A glutamate on one strand of molybdopterin-guanine dinucleotide biosynthesis protein B, from Clostridioides difficile, meets our starting minibinder in two ways: its backbone pairs with a binder strand, and a binder lysine rests against it. Every verdict on binding here is a prediction, with structures and outcomes alike computed rather than measured.

Target: MLLLDSFMKGHNFMYNILSVVSYSGVGKTTLIEGIIKELNKKGYRVGVIKHTCHDFDMDEEGKDTYKHRKSGARKVCIISDKRVAYIEELKEKNPLYKMIQLYEDMDLIIIEGYKNYRFKRLEVTRKGKYEDILY

Starting binder, 92 residues: EERVRVERIGPNRILITVPNPDDVVRLLVILLMLLRRLDRRRRRRRRELVNLKIEVGDDMIVRLFVDADDDDDVELLKELLKLVADPFEILE

The two are predicted to dock like this:
Amino acid sequence: MLLLDSFMKGHNFMYNILSVVSYSGVGKTTLIEGIIKELNKKGYRVGVIKHTCHDFDMDEEGKDTYKHRKSGARKVCIISDKRVAYIEELKEKNPLYKMIQLYEDMDLIIIEGYKNYRFKRLEVTRKGKYEDILY
Amino acid sequence: EERVRVERIGPNRILITVPNPDDVVRLLVILLMLLRRLDRRRRRRRRELVNLKIEVGDDMIVRLFVDADDDDDVELLKELLKLVADPFEILE
Repeated sequence: MLLLDSFMKGHNFMYNILSVVSYSGVGKTTLIEGIIKELNKKGYRVGVIKHTCHDFDMDEEGKDTYKHRKSGARKVCIISDKRVAYIEELKEKNPLYKMIQLYEDMDLIIIEGYKNYRFKRLEVTRKGKYEDILY
Repeated sequence: EERVRVERIGPNRILITVPNPDDVVRLLVILLMLLRRLDRRRRRRRRELVNLKIEVGDDMIVRLFVDADDDDDVELLKELLKLVADPFEILE
């Protein structure tokens, strides 16, 4: 994925990215939670991007935004005083670099997944398991 | 009580041995902060491809492997880690 790596290089360390991957069955989630907690204690802002190959919906049947999307809206956004949630129905484009740009005010961006990209990588494994072949 | 050990184990690889697993996250955060400082000091503003690996052994000792592009970065990172990690890991 040289294009995204080139994009990151051209932005002069504006984005501090750590890709976290694990060998199957290893407790990656606990490690990521620990990193976030420790950085928050030090006053750093942490963002997370997670890739999944499974279908998902963070919205629920019966909510207005769910209904809007099922009626054909490709983007919905709900905003309150304390948070925003955004859902977009994708049509073939990989949104990763666009999402990274939304995180420009973060001190660290943790990406869970996207193994084929050339970010700084943290790999979690058990001794004697599959090694480093992913990079 | 055993200390955190930092040693060079290859031309581009550092091994950090962490006998107390409670120190892993804290040490990892220190390492990430050091890596960010190294990235900022590079004249050409290249993003280095640094890979980190955490291996949990059957002996409950956690081993961190750090791969870097440049021999000079490996030695500098090793020395910085010794200065920052060892005293805190022993006392904490």

That glutamate is target Glu123, within the stretch from Arg121 to Lys127 that hydrogen-bonds to binder strand 3. Alongside, binder helix 1 covers target Leu18, Leu31, Ile35, Leu39 and Leu122, and an arginine-rich binder loop reaches target Phe13. Each candidate makes substitutions in the working design, the best binder so far, and is compared with it.

## Candidate 1: Strand 3 and its approach

Glu48Ala + Asn51Thr + Lys53Arg + Ile54Val is predicted to boost binding. Thr51 now contacts target Glu123, and Arg53 forms a salt bridge with it. Val54 gives up packing against target Leu31 and Leu122 but keeps its backbone bonds. Closer engagement of the glutamate may explain the gain, although the pose also shifts. All four substitutions carry forward.

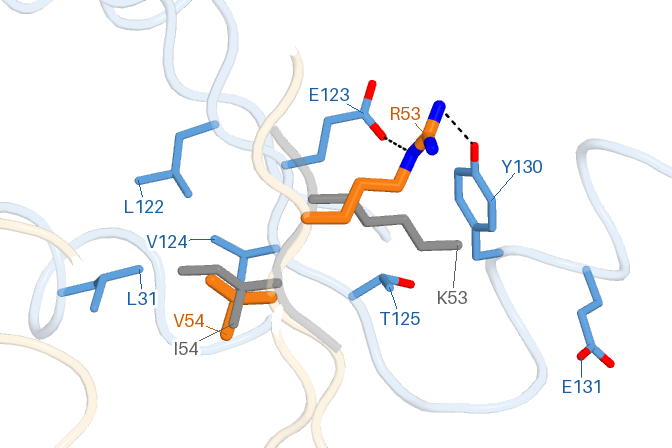
Ile54Val and Lys53Arg, with old side chains gray and new ones orange, near target Leu31, Leu122 and Glu123 in blue. Each close-up shows one of several predicted models, with close polar atoms joined by dashes; the text goes by what most predictions agree on, which may be fewer bonds.

## Candidate 2: Helix center, loop and strand

Leu32Phe + Leu49Ala + Val50Ala + Arg53Gln is computed to be strongly unfavorable. No reliable pose emerges, so we reason from the old contacts. Phenylalanine may crowd target Leu18, alanine shortens the side chain that met target Arg118, and neutral glutamine cannot keep the salt bridge to target Glu123.

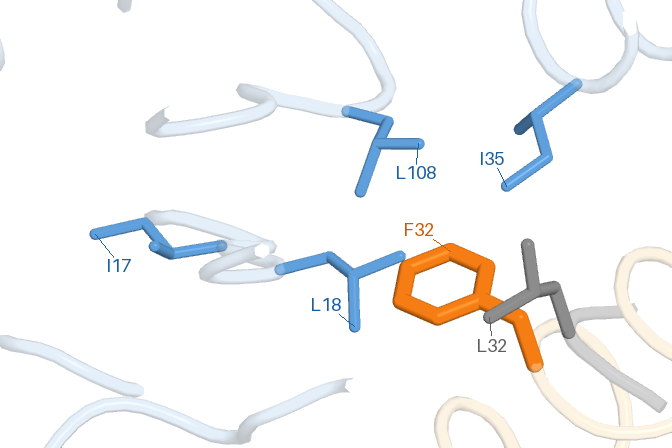
Leu32Phe beside target Leu18, Ile35 and Leu108.

## Candidate 3: Redistributing bulk

Leu32Ala + Leu52Phe + Arg53Ile + Glu55Gln underperforms in silico. Ala32 leaves target Leu18 for Asn16 and Leu108, while Phe52 takes over the Leu18 contact. Ile53 still touches target Glu123 but has no charge to offer it, a loss that the added packing may not repay.

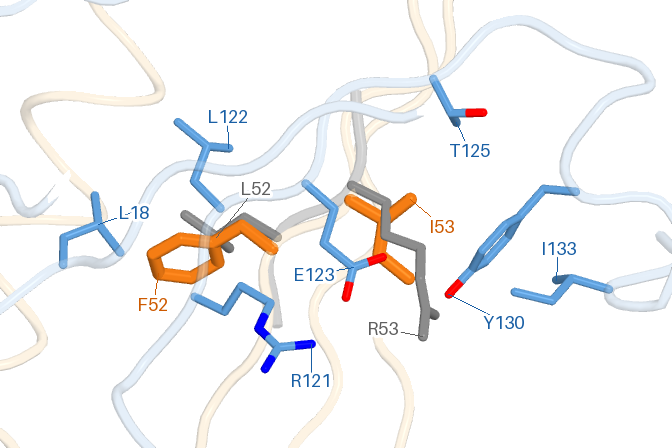
Leu52Phe and Arg53Ile with target Leu18, Leu122, Glu123 and Tyr130.

## Candidate 4: Rearranging charges

With Arg26Glu + Arg36Lys + Val50Glu + Asp58Asn, the modelled interface deteriorates sharply. The pose shifts, and Glu26 sits close to target Glu38, where like charges probably repel. Lys36 loses the arginine's salt bridge to target Asp107. Glu50 gains one to target Lys120, apparently too little compensation.

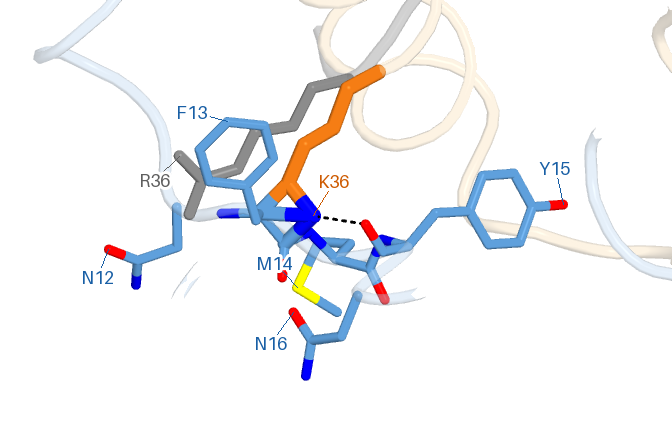
Arg36Lys near target Asn12, Phe13 and Asn16, with the old binder superimposed on the new pose.

## Candidate 5: Helix face and strand end

Arg26Tyr + Val29Gln + Glu55Leu + Gly57Arg is predicted to be highly deleterious, and the binder cannot be placed with confidence. Val29 normally nestles against target Ile35, Glu38, Leu39 and Lys42. A longer, polar glutamine may suit that partly nonpolar surface poorly, though its effect is not isolated.

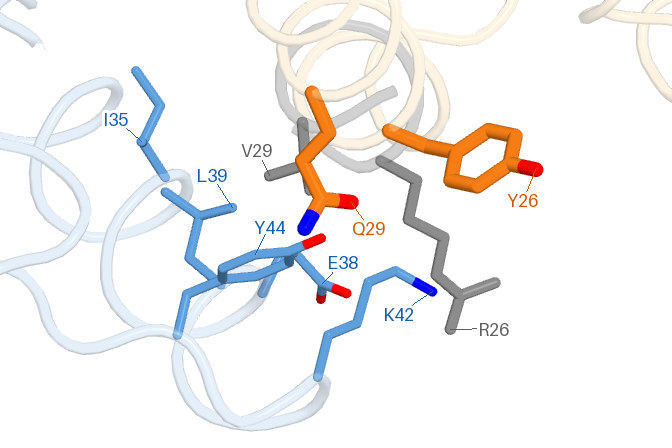
Val29Gln and Arg26Tyr facing target Ile35, Glu38, Leu39 and Lys42.

## Candidate 6: Polar strand substitutions

Arg45Lys + Thr51Glu + Glu55Asp + Val56Gln is predicted to diminish binding. The binder docks differently, and none of the new residues holds a steady contact. Position 56 loses its backbone bonds to target Thr125 and Lys127. Repulsion between Glu51 and target Glu123 could contribute to the move.

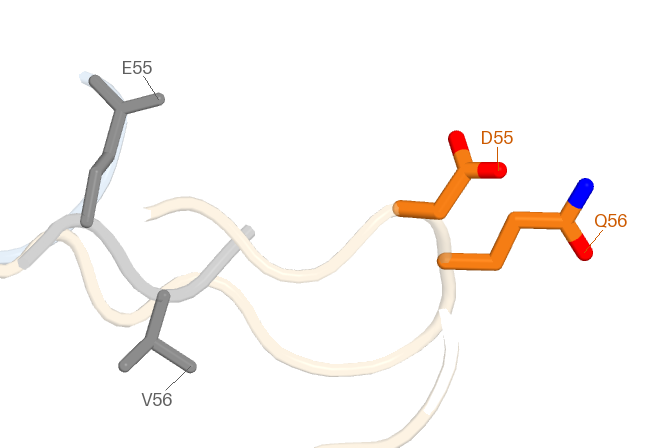
Glu55Asp and Val56Gln, with the old binder overlaid on the new pose and no target residue near enough to draw.

## Candidate 7: The end of strand 3

Val54Ile + Glu55Gly + Gly57Leu + Asp58Asn underperforms badly in silico, leaving the pose uncertain. The starting binder accommodates Ile54, so suspicion falls more on the other changes. Gly55 removes the side chain lying against target Thr125 and Lys127, and glycine's flexibility tends to destabilize strands.

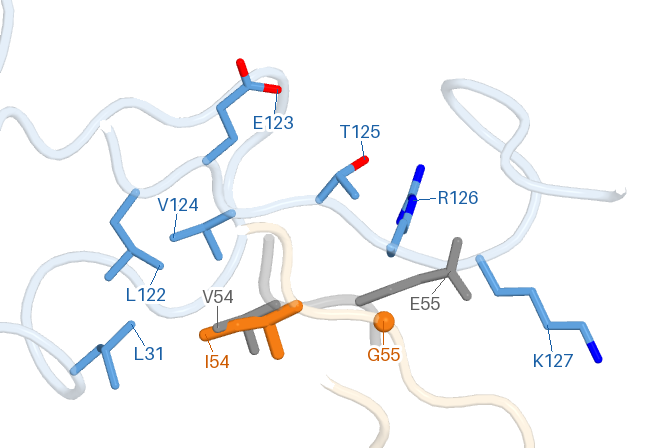
Val54Ile and Glu55Gly alongside target Leu31, Leu122, Thr125 and Lys127.

## Candidate 8: Helix, loops and strand

For Met33Pro + Arg45Ser + Leu52Val + Asp58Leu, the computed result is very unfavorable. No dependable complex is found. Proline lacks the amide hydrogen a helix needs and may distort the turn facing target Lys42 and Tyr44. The shorter Val52 may also reach target Leu122 less well.

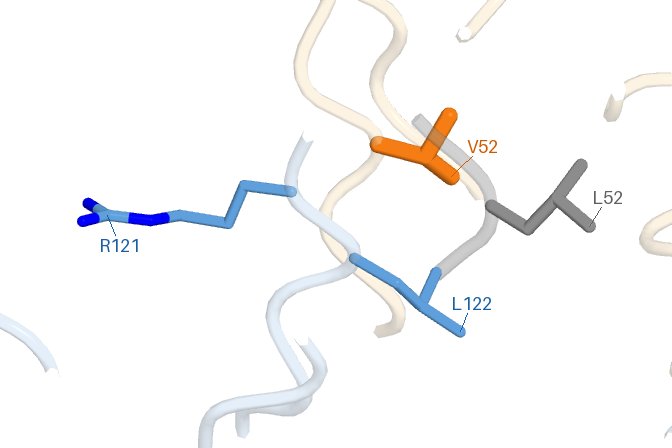
Leu52Val next to target Arg121 and Leu122.

## Candidate 9: Tyrosines and a charge reversal

Arg26Asn + Leu28Tyr + Arg47Glu + Val56Tyr is predicted to diminish binding greatly. Without a trustworthy pose, explanations are tentative. Tyrosine may be too large where Leu28 meets target Leu31 and Leu122, and glutamate cannot donate the hydrogen bond that Arg47 makes to the backbone of target Arg118.

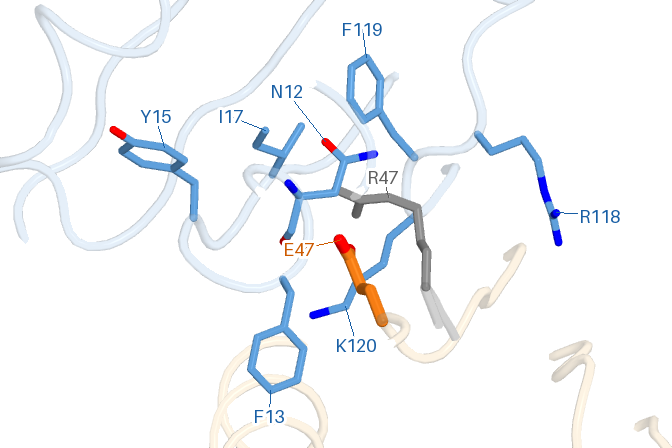
Arg47Glu near target Asn12, Phe13 and Arg118.

## Candidate 10: Position 26 alone

Arg26Lys is predicted to be neutral. Both side chains are positive and only graze target Glu38, consistent with little change. Elsewhere, binder Asp39 loses its salt bridge to target Lys120 at no evident cost. The substitution is not adopted here.

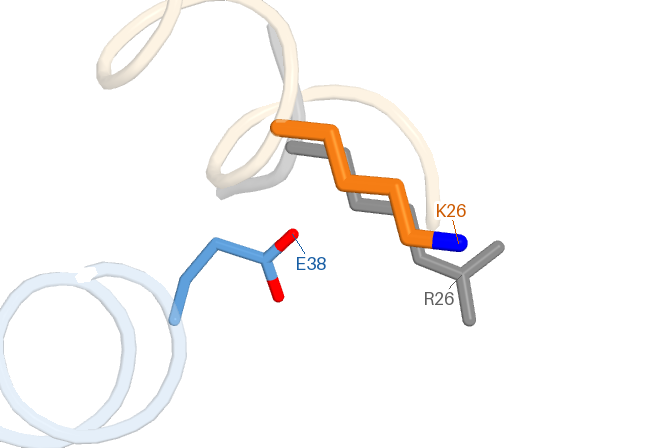
Arg26Lys opposite target Glu38.

## Candidate 11: Aromatic and aliphatic side chains

Leu35Met + Arg36Tyr + Leu49Phe + Arg53Leu roughly matches the working design in silico. In a shifted pose, Tyr36 hydrogen-bonds to the backbone of target Ile17 and Leu18, and Leu53 lies against target Glu123, Thr125 and Leu134. Salt bridges to target Asp107 and Glu123 disappear. Gains and losses may cancel, and the working design stays.

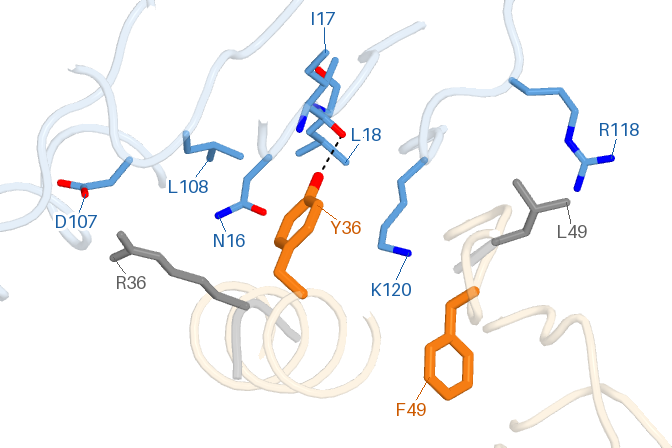
Arg36Tyr and Leu49Phe among target Ile17, Leu18, Asp107, Arg118 and Lys120.

## Candidate 12: Position 36 alone

With Arg36Asp, the modelled interface improves. Position 36 trades its salt bridge to target Asp107 for a hydrogen bond to target Tyr44, whose hydroxyl is a natural partner for a carboxylate. Binder Met33 also gains target Leu39, and binder Arg47 reaches target Phe13 and Tyr15, though the bridge from binder Asp39 to target Lys120 lapses. This lone substitution earns the credit, perhaps partly through those indirect adjustments, and carries forward.

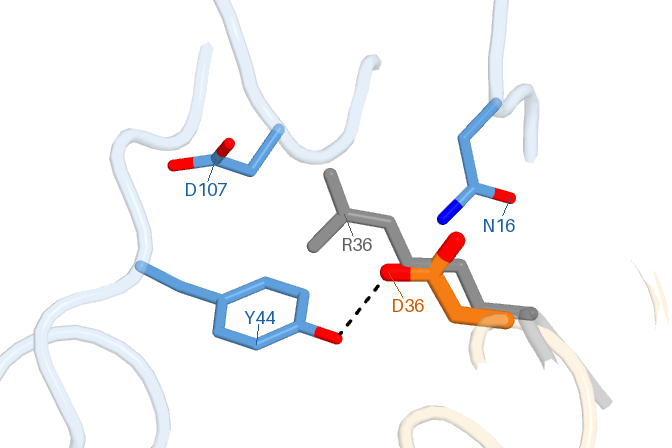
Arg36Asp with target Asn16, Tyr44 and Asp107.

## Candidate 13: Changing polarity and length

Leu28Gln + Val29Leu + Arg44Gln + Glu55Met is predicted to be severely deleterious, and no convincing pose results. Gln28 would put a polar amide against target Leu31 and Leu122, while Leu29 may crowd the target helix around Ile35 and Leu39.

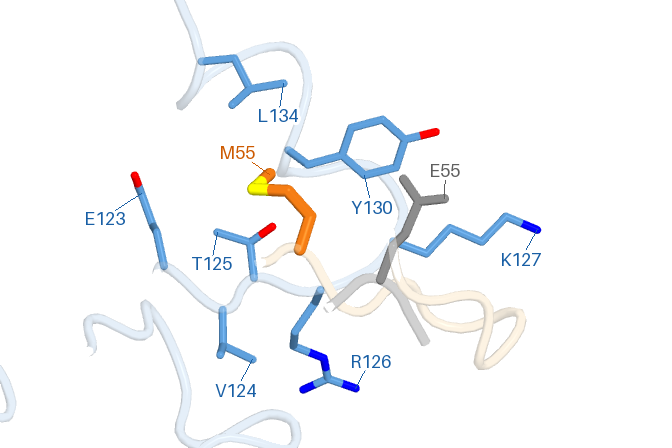
Glu55Met beside target Thr125, Arg126 and Lys127.

## Candidate 14: Positions 35, 44, 45 and 54

The modelled interface deteriorates markedly with Leu35Lys + Arg44Leu + Arg45Asn + Val54Asn. The binder takes a different pose, moving position 35 from target Lys120 to Phe13, Met14 and Asn16. Asn54 loses the backbone bonds to target Glu123 and Thr125. Repulsion between the lysines and asparagine's low strand propensity are both plausible causes.

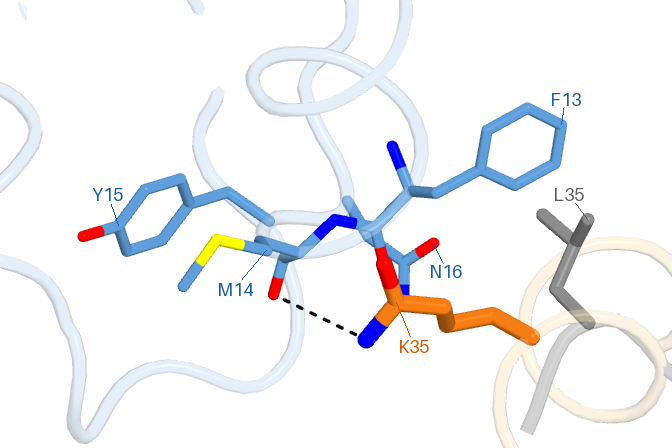
Leu35Lys near target Phe13, Met14 and Asn16, with the old binder aligned to the new pose.

## Candidate 15: Smaller side chains

Arg26Lys + Val29Ala + Met33Val + Arg44Lys is predicted to be beneficial. Lys26 now rests on target Glu38, Ala29 retains target Glu38 and Leu39, and Val33 retains target Tyr44. Binder Asp36 adds packing on that tyrosine, and binder Asp70 gains a salt bridge to target Arg118. Smaller residues may let the helix seat better, but no single change can claim the gain, and Arg26Lys alone is neutral in candidate 10. All four carry forward.

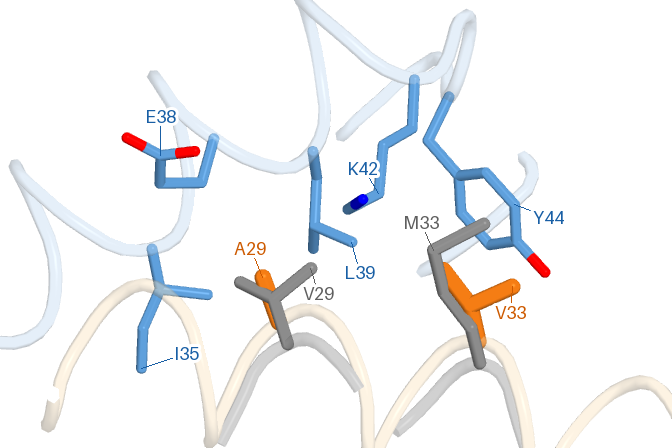
Val29Ala and Met33Val against target Glu38, Leu39, Lys42 and Tyr44.

## Candidate 16: Positions 35, 36, 46 and 53

Leu35Trp + Asp36Leu + Arg46Asn + Arg53Lys underperforms by a wide margin in silico. Leu36 touches target Tyr44 but cannot hydrogen-bond to it, and Lys53, although positive, loses the salt bridge to target Glu123. The pose shifts, parting binder Ala29 from target Leu39. These losses seem to outweigh contacts gained elsewhere.

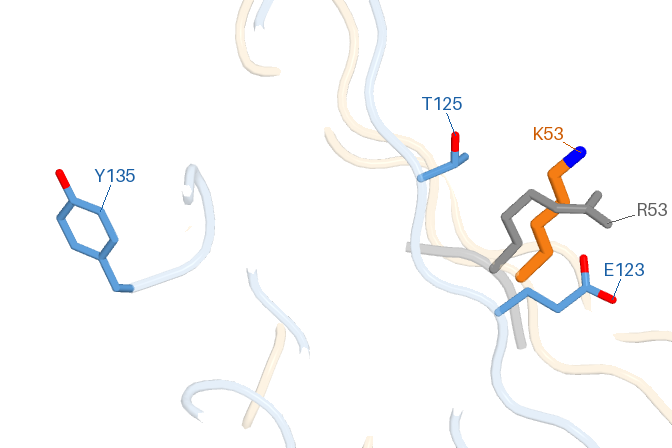
Arg53Lys with target Glu123, Thr125 and Tyr135.

## Candidate 17: Positions 36, 44, 45 and 54

Asp36Ser + Lys44Arg + Arg45Trp + Val54Met is computed to be strongly unfavorable. Ser36 scarcely reaches target Tyr44, and binder positions 45 and 47 lose their hydrogen bonds to the backbone of target Phe13. Met54 keeps its strand pairing and adds packing against target Leu31 and Val124, which suggests the damage lies in the helix and loop.

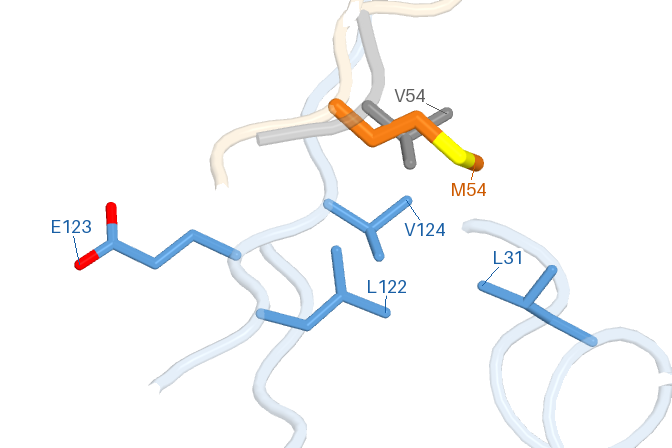
Val54Met among target Leu31, Leu122, Glu123 and Val124.

## What the target wants

The best design is candidate 15, which includes the substitutions of candidates 1 and 12. It far outperforms the starting binder in silico, and its interface is predicted with confidence.

Final binder: EERVRVERIGPNRILITVPNPDDVVKLLAILLVLLDRLDRRRRKRRRALVTLRVEVGDDMIVRLFVDADDDDDVELLKELLKLVADPFEILE

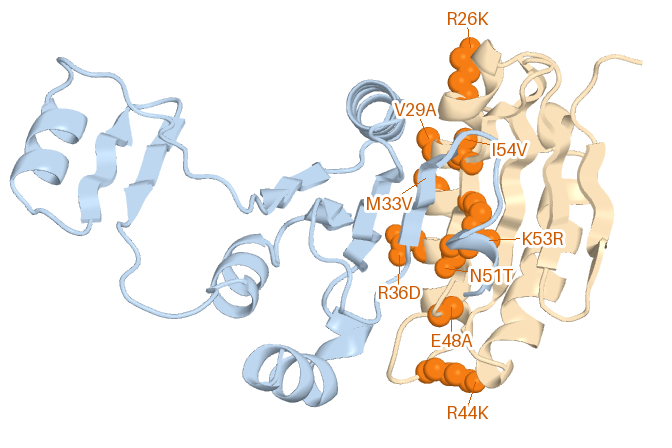
The final complex, with the target pale blue, the binder pale orange and side chains that differ from the start as orange spheres.

The predictions favor a binder strand whose positions 50, 52, 54 and 56 pair with the target backbone from Arg121 to Lys127, with Thr51 and Arg53 engaging target Glu123. On the binder helix, they favor aliphatic Val25, Leu28 and Leu32 over the nonpolar patch, compact residues at 29 and 33, and lysine at 26 beside target Glu38. Aspartate at 36, bonded to target Tyr44, is the only gain isolated by a single substitution. In the binder loop, Arg45 and Arg47 hold the backbone of target Phe13.

The warnings are less certain, since they come from combined substitutions. The predictions disfavor aromatic or polar replacements at binder positions 28, 29 and 32, proline in the helix, acidic residues facing target Glu38 or Glu123, and glycine or asparagine at positions 55 and 54, respectively, in the paired strand.